Client: The target is an FHA domain-containing protein from a Verrucomicrobiales bacterium, possibly just one domain of it. Its sequence: MFFLCIYKGKERMIEVERRQIIIGRPSSSLGHPDLNLQPDKNVSRRHARIFLKDGCYWIEDLGSRLGVLVNGLRVKDPRRVTFGDRILIGRTEVRMVSTELQK

My starting binder is an antibody Fv, with a heavy chain (HC) and a light chain (LC): VH: EVQLLESGGGLVRPGGSLRLSCAASEFIFRRYVMVWVRQAPGKGLEWVSAISGSGRITYYADSVKSRFTISRDNSKNTLYLQMNSLRAEDTAVYYCARGSPNNKYLIALWGRGTLVTVSS VL: QSVLTQPPSVSAAPGQKVAVSCSGSSSLIEDGYVSWYQQLPGTAPKLLIYDNNKRPSGIPDRFSGSKSGTSATLGITGLQTGDEADYYCGTWDWDTDSQVFGGGTRLTVL

Predicted complex (target, then binder):
Amino acid sequence: MFFLCIYKGKERMIEVERRQIIIGRPSSSLGHPDLNLQPDKNVSRRHARIFLKDGCYWIEDLGSRLGVLVNGLRVKDPRRVTFGDRILIGRTEVRMVSTELQK
Amino acid sequence: EVQLLESGGGLVRPGGSLRLSCAASEFIFRRYVMVWVRQAPGKGLEWVSAISGSGRITYYADSVKSRFTISRDNSKNTLYLQMNSLRAEDTAVYYCARGSPNNKYLIALWGRGTLVTVSS
Amino acid sequence: QSVLTQPPSVSAAPGQKVAVSCSGSSSLIEDGYVSWYQQLPGTAPKLLIYDNNKRPSGIPDRFSGSKSGTSATLGITGLQTGDEADYYCGTWDWDTDSQVFGGGTRLTVL
């Protein structure tokens, strides 16, 4: 799976190949997340996860400091996400990109 | 045992081209970021380029942008570096290297290197 | 500032200890995850330390890593003549999307 990450106007494409994708920043005790948003210090170390359930992708807030927004709405419980949804984590916008799209 | 074996180095004149290859074995090649690092004789390490597991995302050092192209063939477990418009300062041992499963931005495993000499 | 600075050389006697420093910007060191590489004469580099202070399997615990502020340190205790090598620090530069290395430190065991 590919993620388009936009932070302070800089776009970054990140490839992640996991069934469950931990989103956050690294720490010595927790190691490296699957989707590393390290330039953004507003991102918690274990901020969110994206996972596949019943053929759909879902996003869950893992107790982050600033929360998770999907299309401007706060995620309180796990909710479905799809390609094109605008996910805000810290100050970074994240979008899932289908494997059929090129860089 | 995991192995990275570089080939394709040699002597070339300025303005010439070479293609480096790196044969990978004993790991699932498509799952790893692959990297080229070079070292000029008697000098330090210089990162050159990296490529994602699928091959769709590439990174280049400013010193080689537009002249070098990193690629991979996951069906052949082979990493490539196409080097064009070569200059004397490109003279170096070129190392193939592999990332880590837990940190894509770490260079974890190194090949033995292949020497590229650019001289008139 | 994307450059990592290391002393060109250090030396100590067998059995002693030595420290190799690596300094850089806050984004490269303080907020970064520093790796260390050993390059024995005539050989390829080998990963010695990752994530600031962790050892890969097979690296003896007399090699250690630490960092404080904008400086990272490789510590080597119980020096052996086989430790004579070049040592490089490395980290990812998020501003340029590239790996950067220090200039290297030549360790001589007297």

Where is the site?

Consultant: It spans strands and loops in the first half of the target sequence. Numbering is sequential along each chain, with no antibody scheme applied. None of these binders has been made or assayed, so structures and outcomes alike are computed.

Client: In the starting design, HC N103 hydrogen-bonds to target H32 and HC K104 to the target's E15 backbone. LC Y33 bonds to the target's P26 backbone and rests against P26, H32 and Q38. Is HC N103E/K104Q with LC Y33F an upgrade for binding?

Consultant: No, it's a predicted downgrade. HC E103 only grazes the target, and HC Q104 has no lasting contact. LC F33 lies against target P26, S27 and H32 but lacks the bonding hydroxyl. HC Y105 picks up a bond to target H32, apparently too little to offset the lost ones.

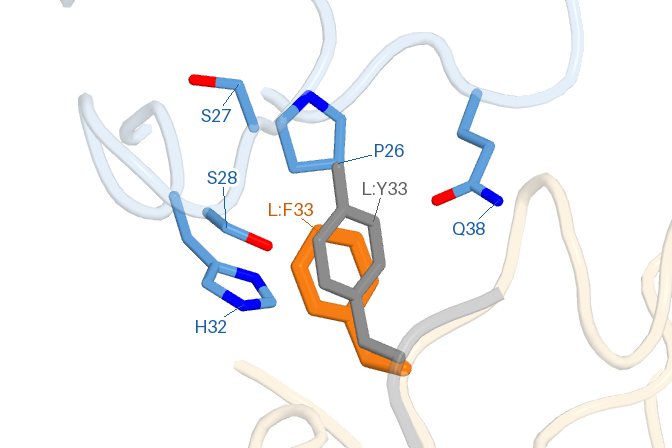
LC Y33F near target P26, H32 and Q38, with the old side chain gray, the new one orange and target residues blue. Throughout, dashed lines are the polar contacts of just the one model drawn; the text goes by what most predictions agree on, which may be fewer bonds.

Client: HC R56 touches target F2 and bonds to the target's T99 backbone, while LC G32 just brushes target Q38. What are HC R56K and LC G32F/Y33L likely to do to binding?

Consultant: Likely enhance it, so this becomes the baseline. HC K56 keeps only target F2, and LC L33 only P26, but LC F32 now covers target Q38 and P39. An aromatic ring suits a proline surface and may outweigh the lost hydrogen bonds, though no mutation is isolated here.

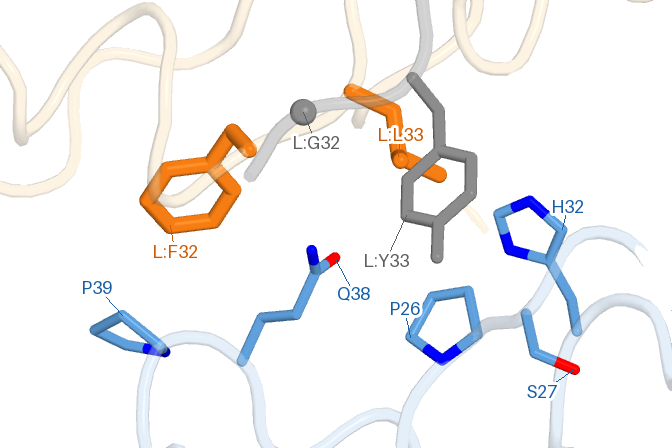
LC G32F/Y33L with target P26, H32, Q38 and P39.

Client: HC S54 hydrogen-bonds to target E15, and HC N103 to H32. LC D31 contacts target Q38 and P39 and forms a salt bridge with K41. Would HC S54R/N103L with LC D31Y disrupt binding?

Consultant: Yes, predicted binding is badly disrupted, and no reliable complex emerges. Losing the serine hydroxyl or the aspartate charge could explain it, but the mutations can't be separated.

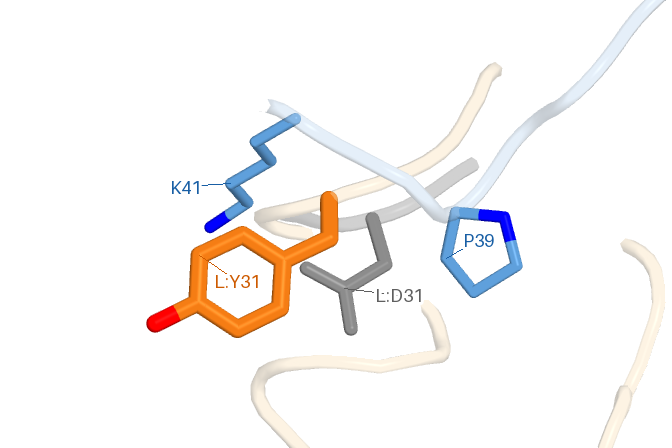
LC D31Y laid onto the baseline pose, near target P39 and K41.

Client: LC L33 touches target P26. LC W94 sits against target Y7, K10 and P39, with a backbone bond to K10. What happens to binding with LC L33H/W94Y?

Consultant: It probably deteriorates. LC H33 still meets target P26. LC Y94 keeps target K10 and P39 and reaches R12, but leaves Y7. The smaller ring may fill this spot less well, or the polar histidine may suit proline less than leucine does.

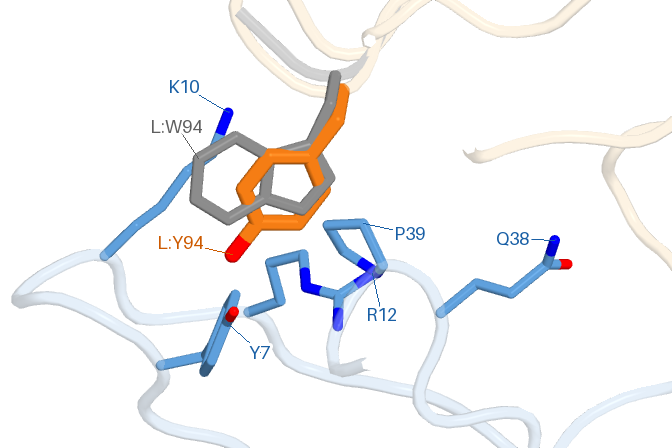
LC W94Y among target Y7, K10, R12 and P39.

Client: LC D97 forms a salt bridge with target K10, while HC S54 bonds to E15 and LC L33 touches P26. Identify the impact of HC S54D with LC L33I/D97L.

Consultant: Predicted binding strength drops sharply, with no trustworthy pose. HC D54 would bring a negative charge up to target E15, and LC L97 cannot pair with a lysine. Either might be responsible.

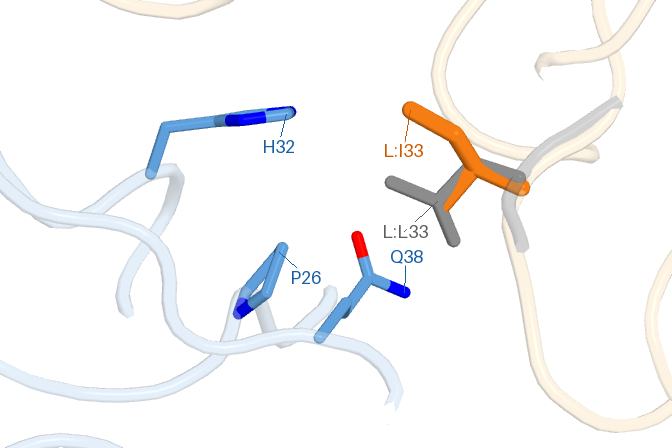
LC L33I overlaid on the baseline pose, with target P26, H32 and Q38.

Client: HC N103 bonds to and lies against target H32, and LC E30 has no stable contact. Does HC N103L with LC E30D tend to improve or spoil binding?

Consultant: It tends to improve it in the predictions, and both mutations join the baseline. HC L103 rests on target H32, LC D30 pairs with target K41, and HC Y105 gains a bond to target Q38. The shorter acid may place its charge better. The third design's collapse now looks more attributable to HC S54R or LC D31Y.

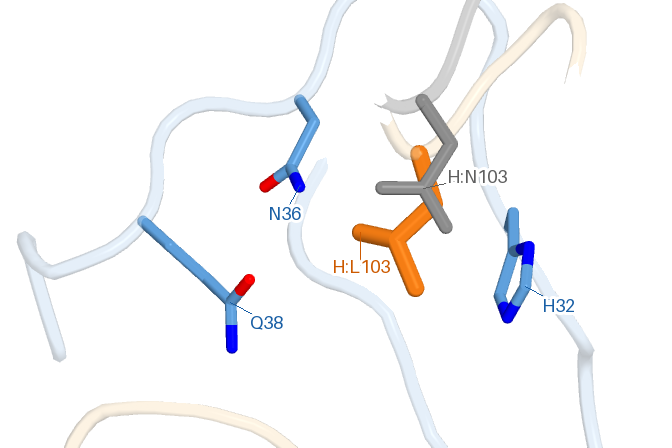
HC N103L beside target H32, N36 and Q38.

Client: Neither HC P101 nor LC W92 steadily touches the target. Is HC P101T with LC W92F an upgrade?

Consultant: No, it's a computed downgrade. HC T101 skims target E15 and R18, LC F92 meets target R12, and salt bridges form from HC R30 to target E17 and LC D97 to R12. However, HC K104 nears the like-charged target R12. That repulsion, or a looser loop without proline, might outweigh the gains.

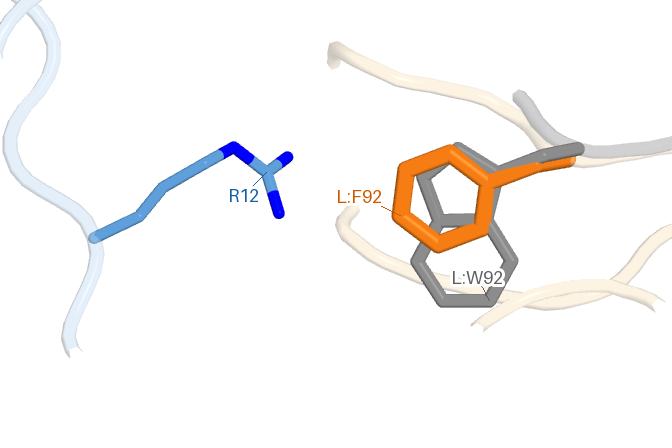
LC W92F next to target R12.

Client: HC K56 touches target F2, while LC D31 and D97 pair with target K41 and K10. What are HC K56R and LC D31G/D97N likely to do?

Consultant: Likely diminish binding greatly, and no dependable pose remains. The arginine was present in the starting complex, so I suspect the loss of the acids facing those lysines.

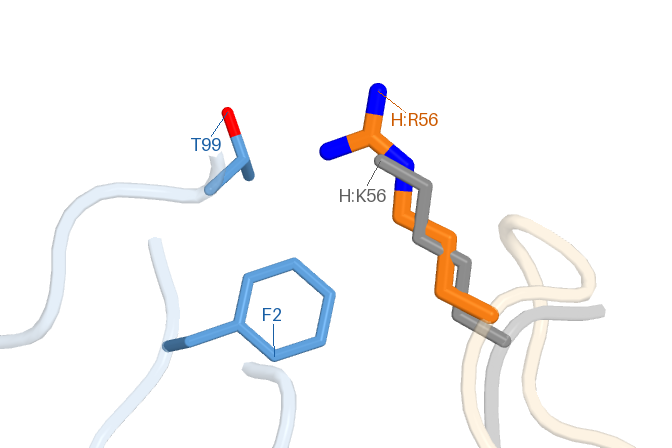
HC K56R near target F2 and T99.

Client: HC S100 grazes target H32, and LC N53 hydrogen-bonds to target S28. Would HC S100D with LC N53S disrupt binding?

Consultant: No, predicted binding looks undisturbed, and the baseline stays. HC D100 gains a bond to target H32 while LC S53 hardly reaches target S28. The changes may cancel, or neither may matter much.

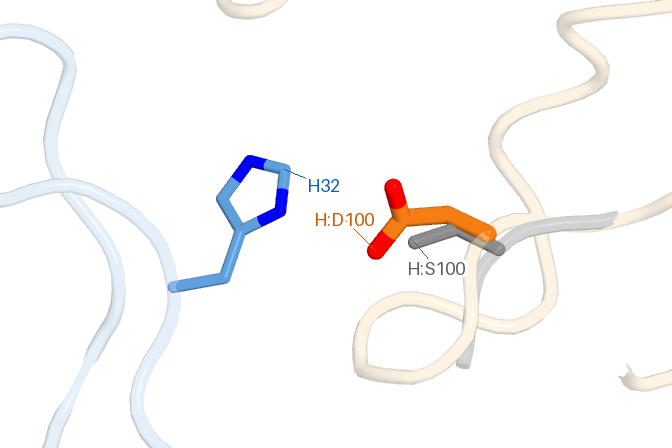
HC S100D beside target H32.

Client: LC D30 pairs with target K41, and LC F32 covers target Q38 and P39. What happens with LC D30S/F32V?

Consultant: Binding probably deteriorates a great deal. LC S30 loses the salt bridge, and LC V32 touches target Q38 but not P39. HC Y105 also loses its bond to target Q38. Both the missing charge and valine's short reach plausibly contribute.

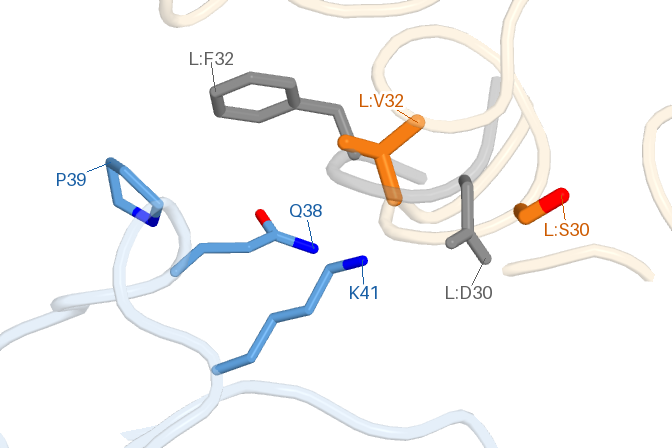
LC D30S/F32V with target Q38, P39 and K41.

Client: LC D31 pairs with target K41, LC D95 brushes target K10, and LC D97 pairs with that same lysine. Identify the impact of LC D31Q/D95I/D97G.

Consultant: Computed binding strength decreases steeply, leaving no credible pose. All the replacements are uncharged, which again suggests that this positively charged part of the target needs acidic partners.

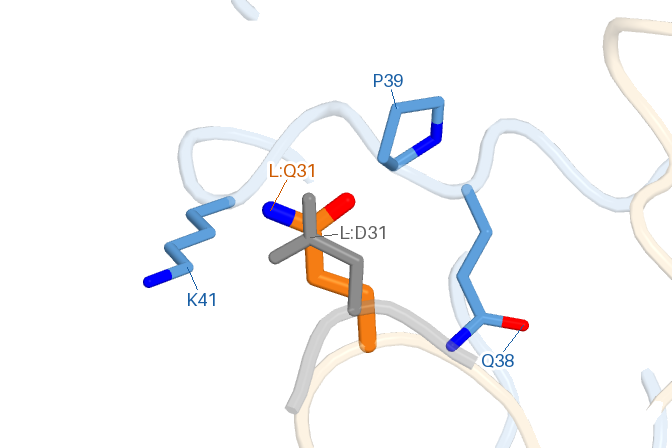
LC D31Q near target Q38, P39 and K41.

Client: HC G99 and A108, at either end of CDR-H3, make no steady target contact. Does HC G99A/A108R tend to improve or spoil binding?

Consultant: It's predicted to improve it, and both are carried into the baseline. Neither new residue engages the target, so contacts don't explain the gain. Alanine is less flexible than glycine and might steady the loop, but that is conjecture.

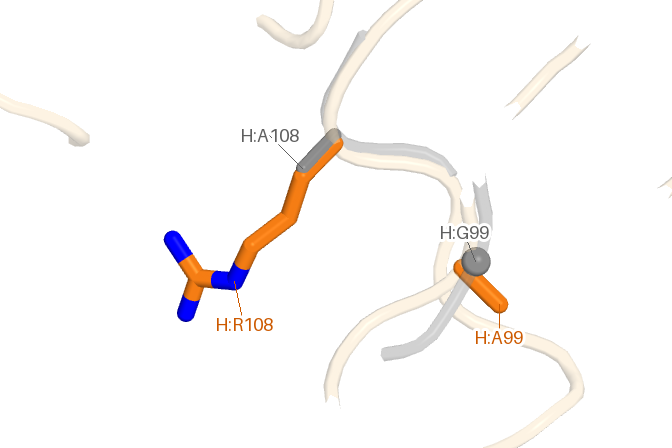
HC G99A/A108R, with no target residue close enough to draw.

Client: HC I28 has no lasting contact, and LC F32 lies over target Q38 and P39. Is HC I28T with LC F32G an upgrade?

Consultant: No, it's a large predicted downgrade. HC T28 stays off the target, and LC G32 scarcely reaches target Q38. HC N102 also lets go of target H32 and P33. Removing the phenyl ring is the likelier cause, although it doesn't change alone.

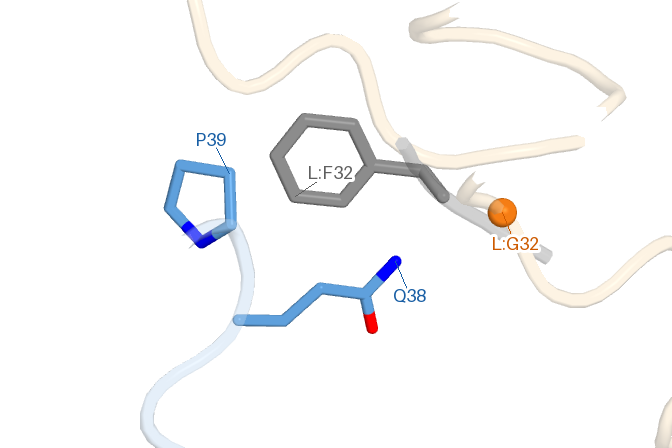
LC F32G beside target Q38 and P39.

Client: With LC F32 on target Q38 and P39, and LC L33 on P26, what's LC F32S/L33R likely to do?

Consultant: Likely diminish binding severely, with no convincing complex. A small polar residue and a charged one replace hydrophobic side chains, presumably leaving both target prolines poorly covered.

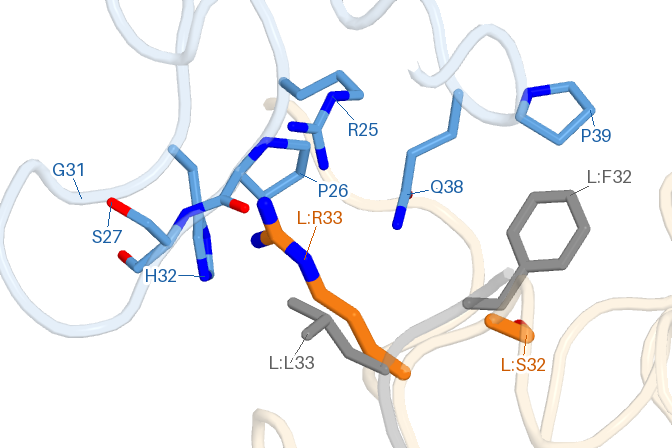
LC F32S/L33R superimposed on the baseline pose, near target P26, Q38 and P39.

Client: HC L103 rests on target H32, and LC F32 on Q38 and P39. Would HC L103S with LC F32I disrupt binding?

Consultant: Yes, modelled binding is heavily disrupted. HC S103 loses contact, and HC N102 shifts from target H32 and P33 to the E17 backbone. LC I32, like valine, reaches target Q38 but misses P39, so hydrophobicity without the ring's shape may be insufficient.

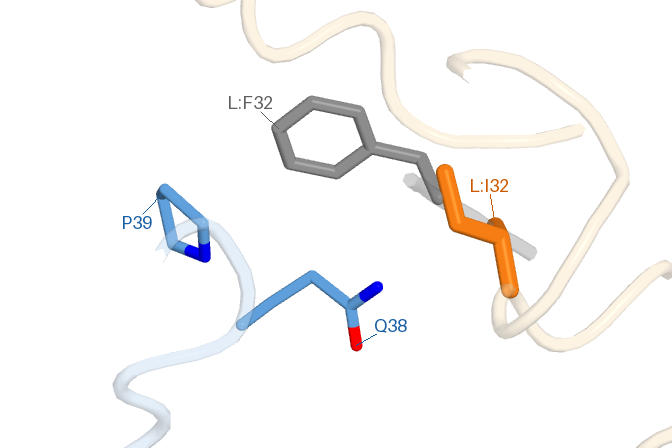
LC F32I with target Q38 and P39.

Client: HC R30 forms a salt bridge with target E17, and HC G53 lightly touches target E15. What happens with HC R30K/G53N?

Consultant: Binding probably stays level, so the baseline is unchanged. HC K30 drops the salt bridge, while HC N53 makes a backbone bond to target E15. This may be an even trade, or both contacts may be minor.

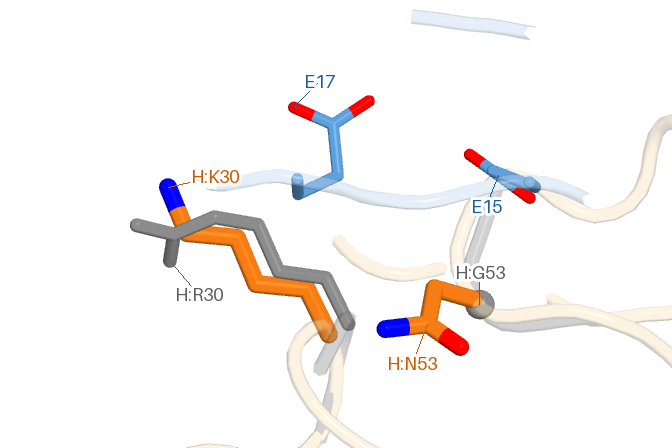
HC R30K/G53N near target E15 and E17.

Client: HC I57 nestles against target F2, M13, I14 and E15. LC K54 touches target S28 and bonds to its backbone. Identify the impact of HC I57Y with LC K54Q.

Consultant: Expected binding strength decreases. HC Y57 retains only target F2 and M13, and LC Q54 touches target S28 without the bond. Compact, branched isoleucine may fit the strand surface better than a flat ring, though the lost bond could matter too.

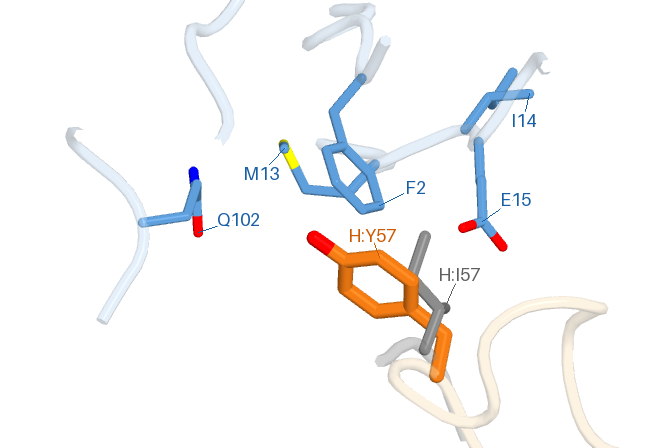
HC I57Y against target F2, M13, I14 and E15.

Client: HC S54 bonds to target E15. HC N102 lies against target H32 and P33, bonding to the H32 backbone and to D34. Does HC S54N/N102K tend to improve or spoil binding?

Consultant: It's predicted to spoil it badly, and no pose can be trusted. Both replacements are larger and may not fit these close hydrogen-bonding positions. Lysine's possible attraction to target D34 doesn't rescue the design.

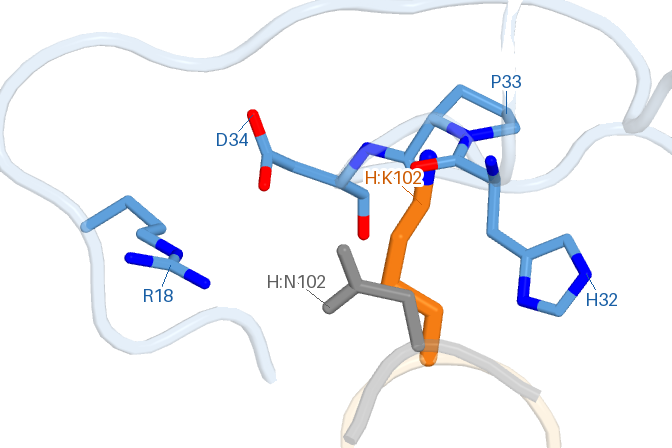
HC N102K placed on the baseline pose, near target H32, P33 and D34.

Client: Which design is best overall?

Consultant: The one carrying HC R56K/G99A/N103L/A108R and LC E30D/G32F/Y33L. Its modelled interface is confident, and its predicted binding is far better than the start's. Its sequence: VH: EVQLLESGGGLVRPGGSLRLSCAASEFIFRRYVMVWVRQAPGKGLEWVSAISGSGKITYYADSVKSRFTISRDNSKNTLYLQMNSLRAEDTAVYYCARASPNLKYLIRLWGRGTLVTVSS VL: QSVLTQPPSVSAAPGQKVAVSCSGSSSLIDDFLVSWYQQLPGTAPKLLIYDNNKRPSGIPDRFSGSKSGTSATLGITGLQTGDEADYYCGTWDWDTDSQVFGGGTRLTVL

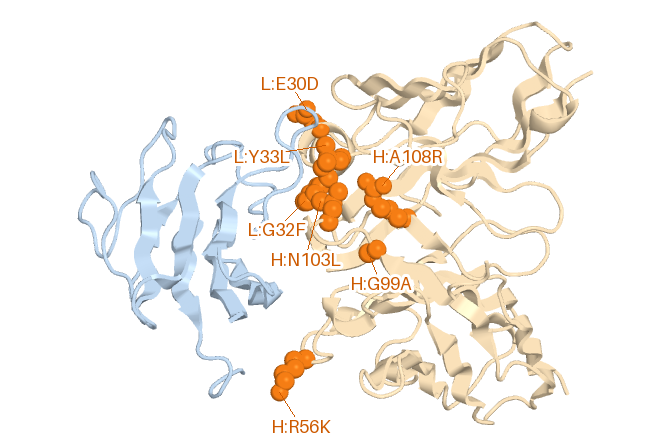
The whole final complex, with the target pale blue, the binder pale orange and side chains that differ from the start as orange spheres.

Client: What does this target want from a binder?

Consultant: The predictions favor hydrophobic cover on its exposed rings: phenylalanine at LC 32 over target Q38 and P39, leucine at LC 33 on P26, tryptophan at LC 94 against Y7 and P39, leucine at HC 103 on H32, and isoleucine at HC 57 along F2 and M13 to E15.

Around these, they favor aspartates at LC 30 and 31 for target K41 and at LC 97 for K10. Small hydrogen-bonding side chains suit HC 54, where serine meets target E15, and HC 102, where asparagine meets target H32 and D34. HC A99 and R108 are favored as a pair despite making no steady contact.

They argue against shrinking LC F32, neutralizing those aspartates or enlarging HC S54, since every design doing so has much weaker predicted binding. Because the mutations always come in groups, these recurring patterns are firmer than the verdict on any single residue.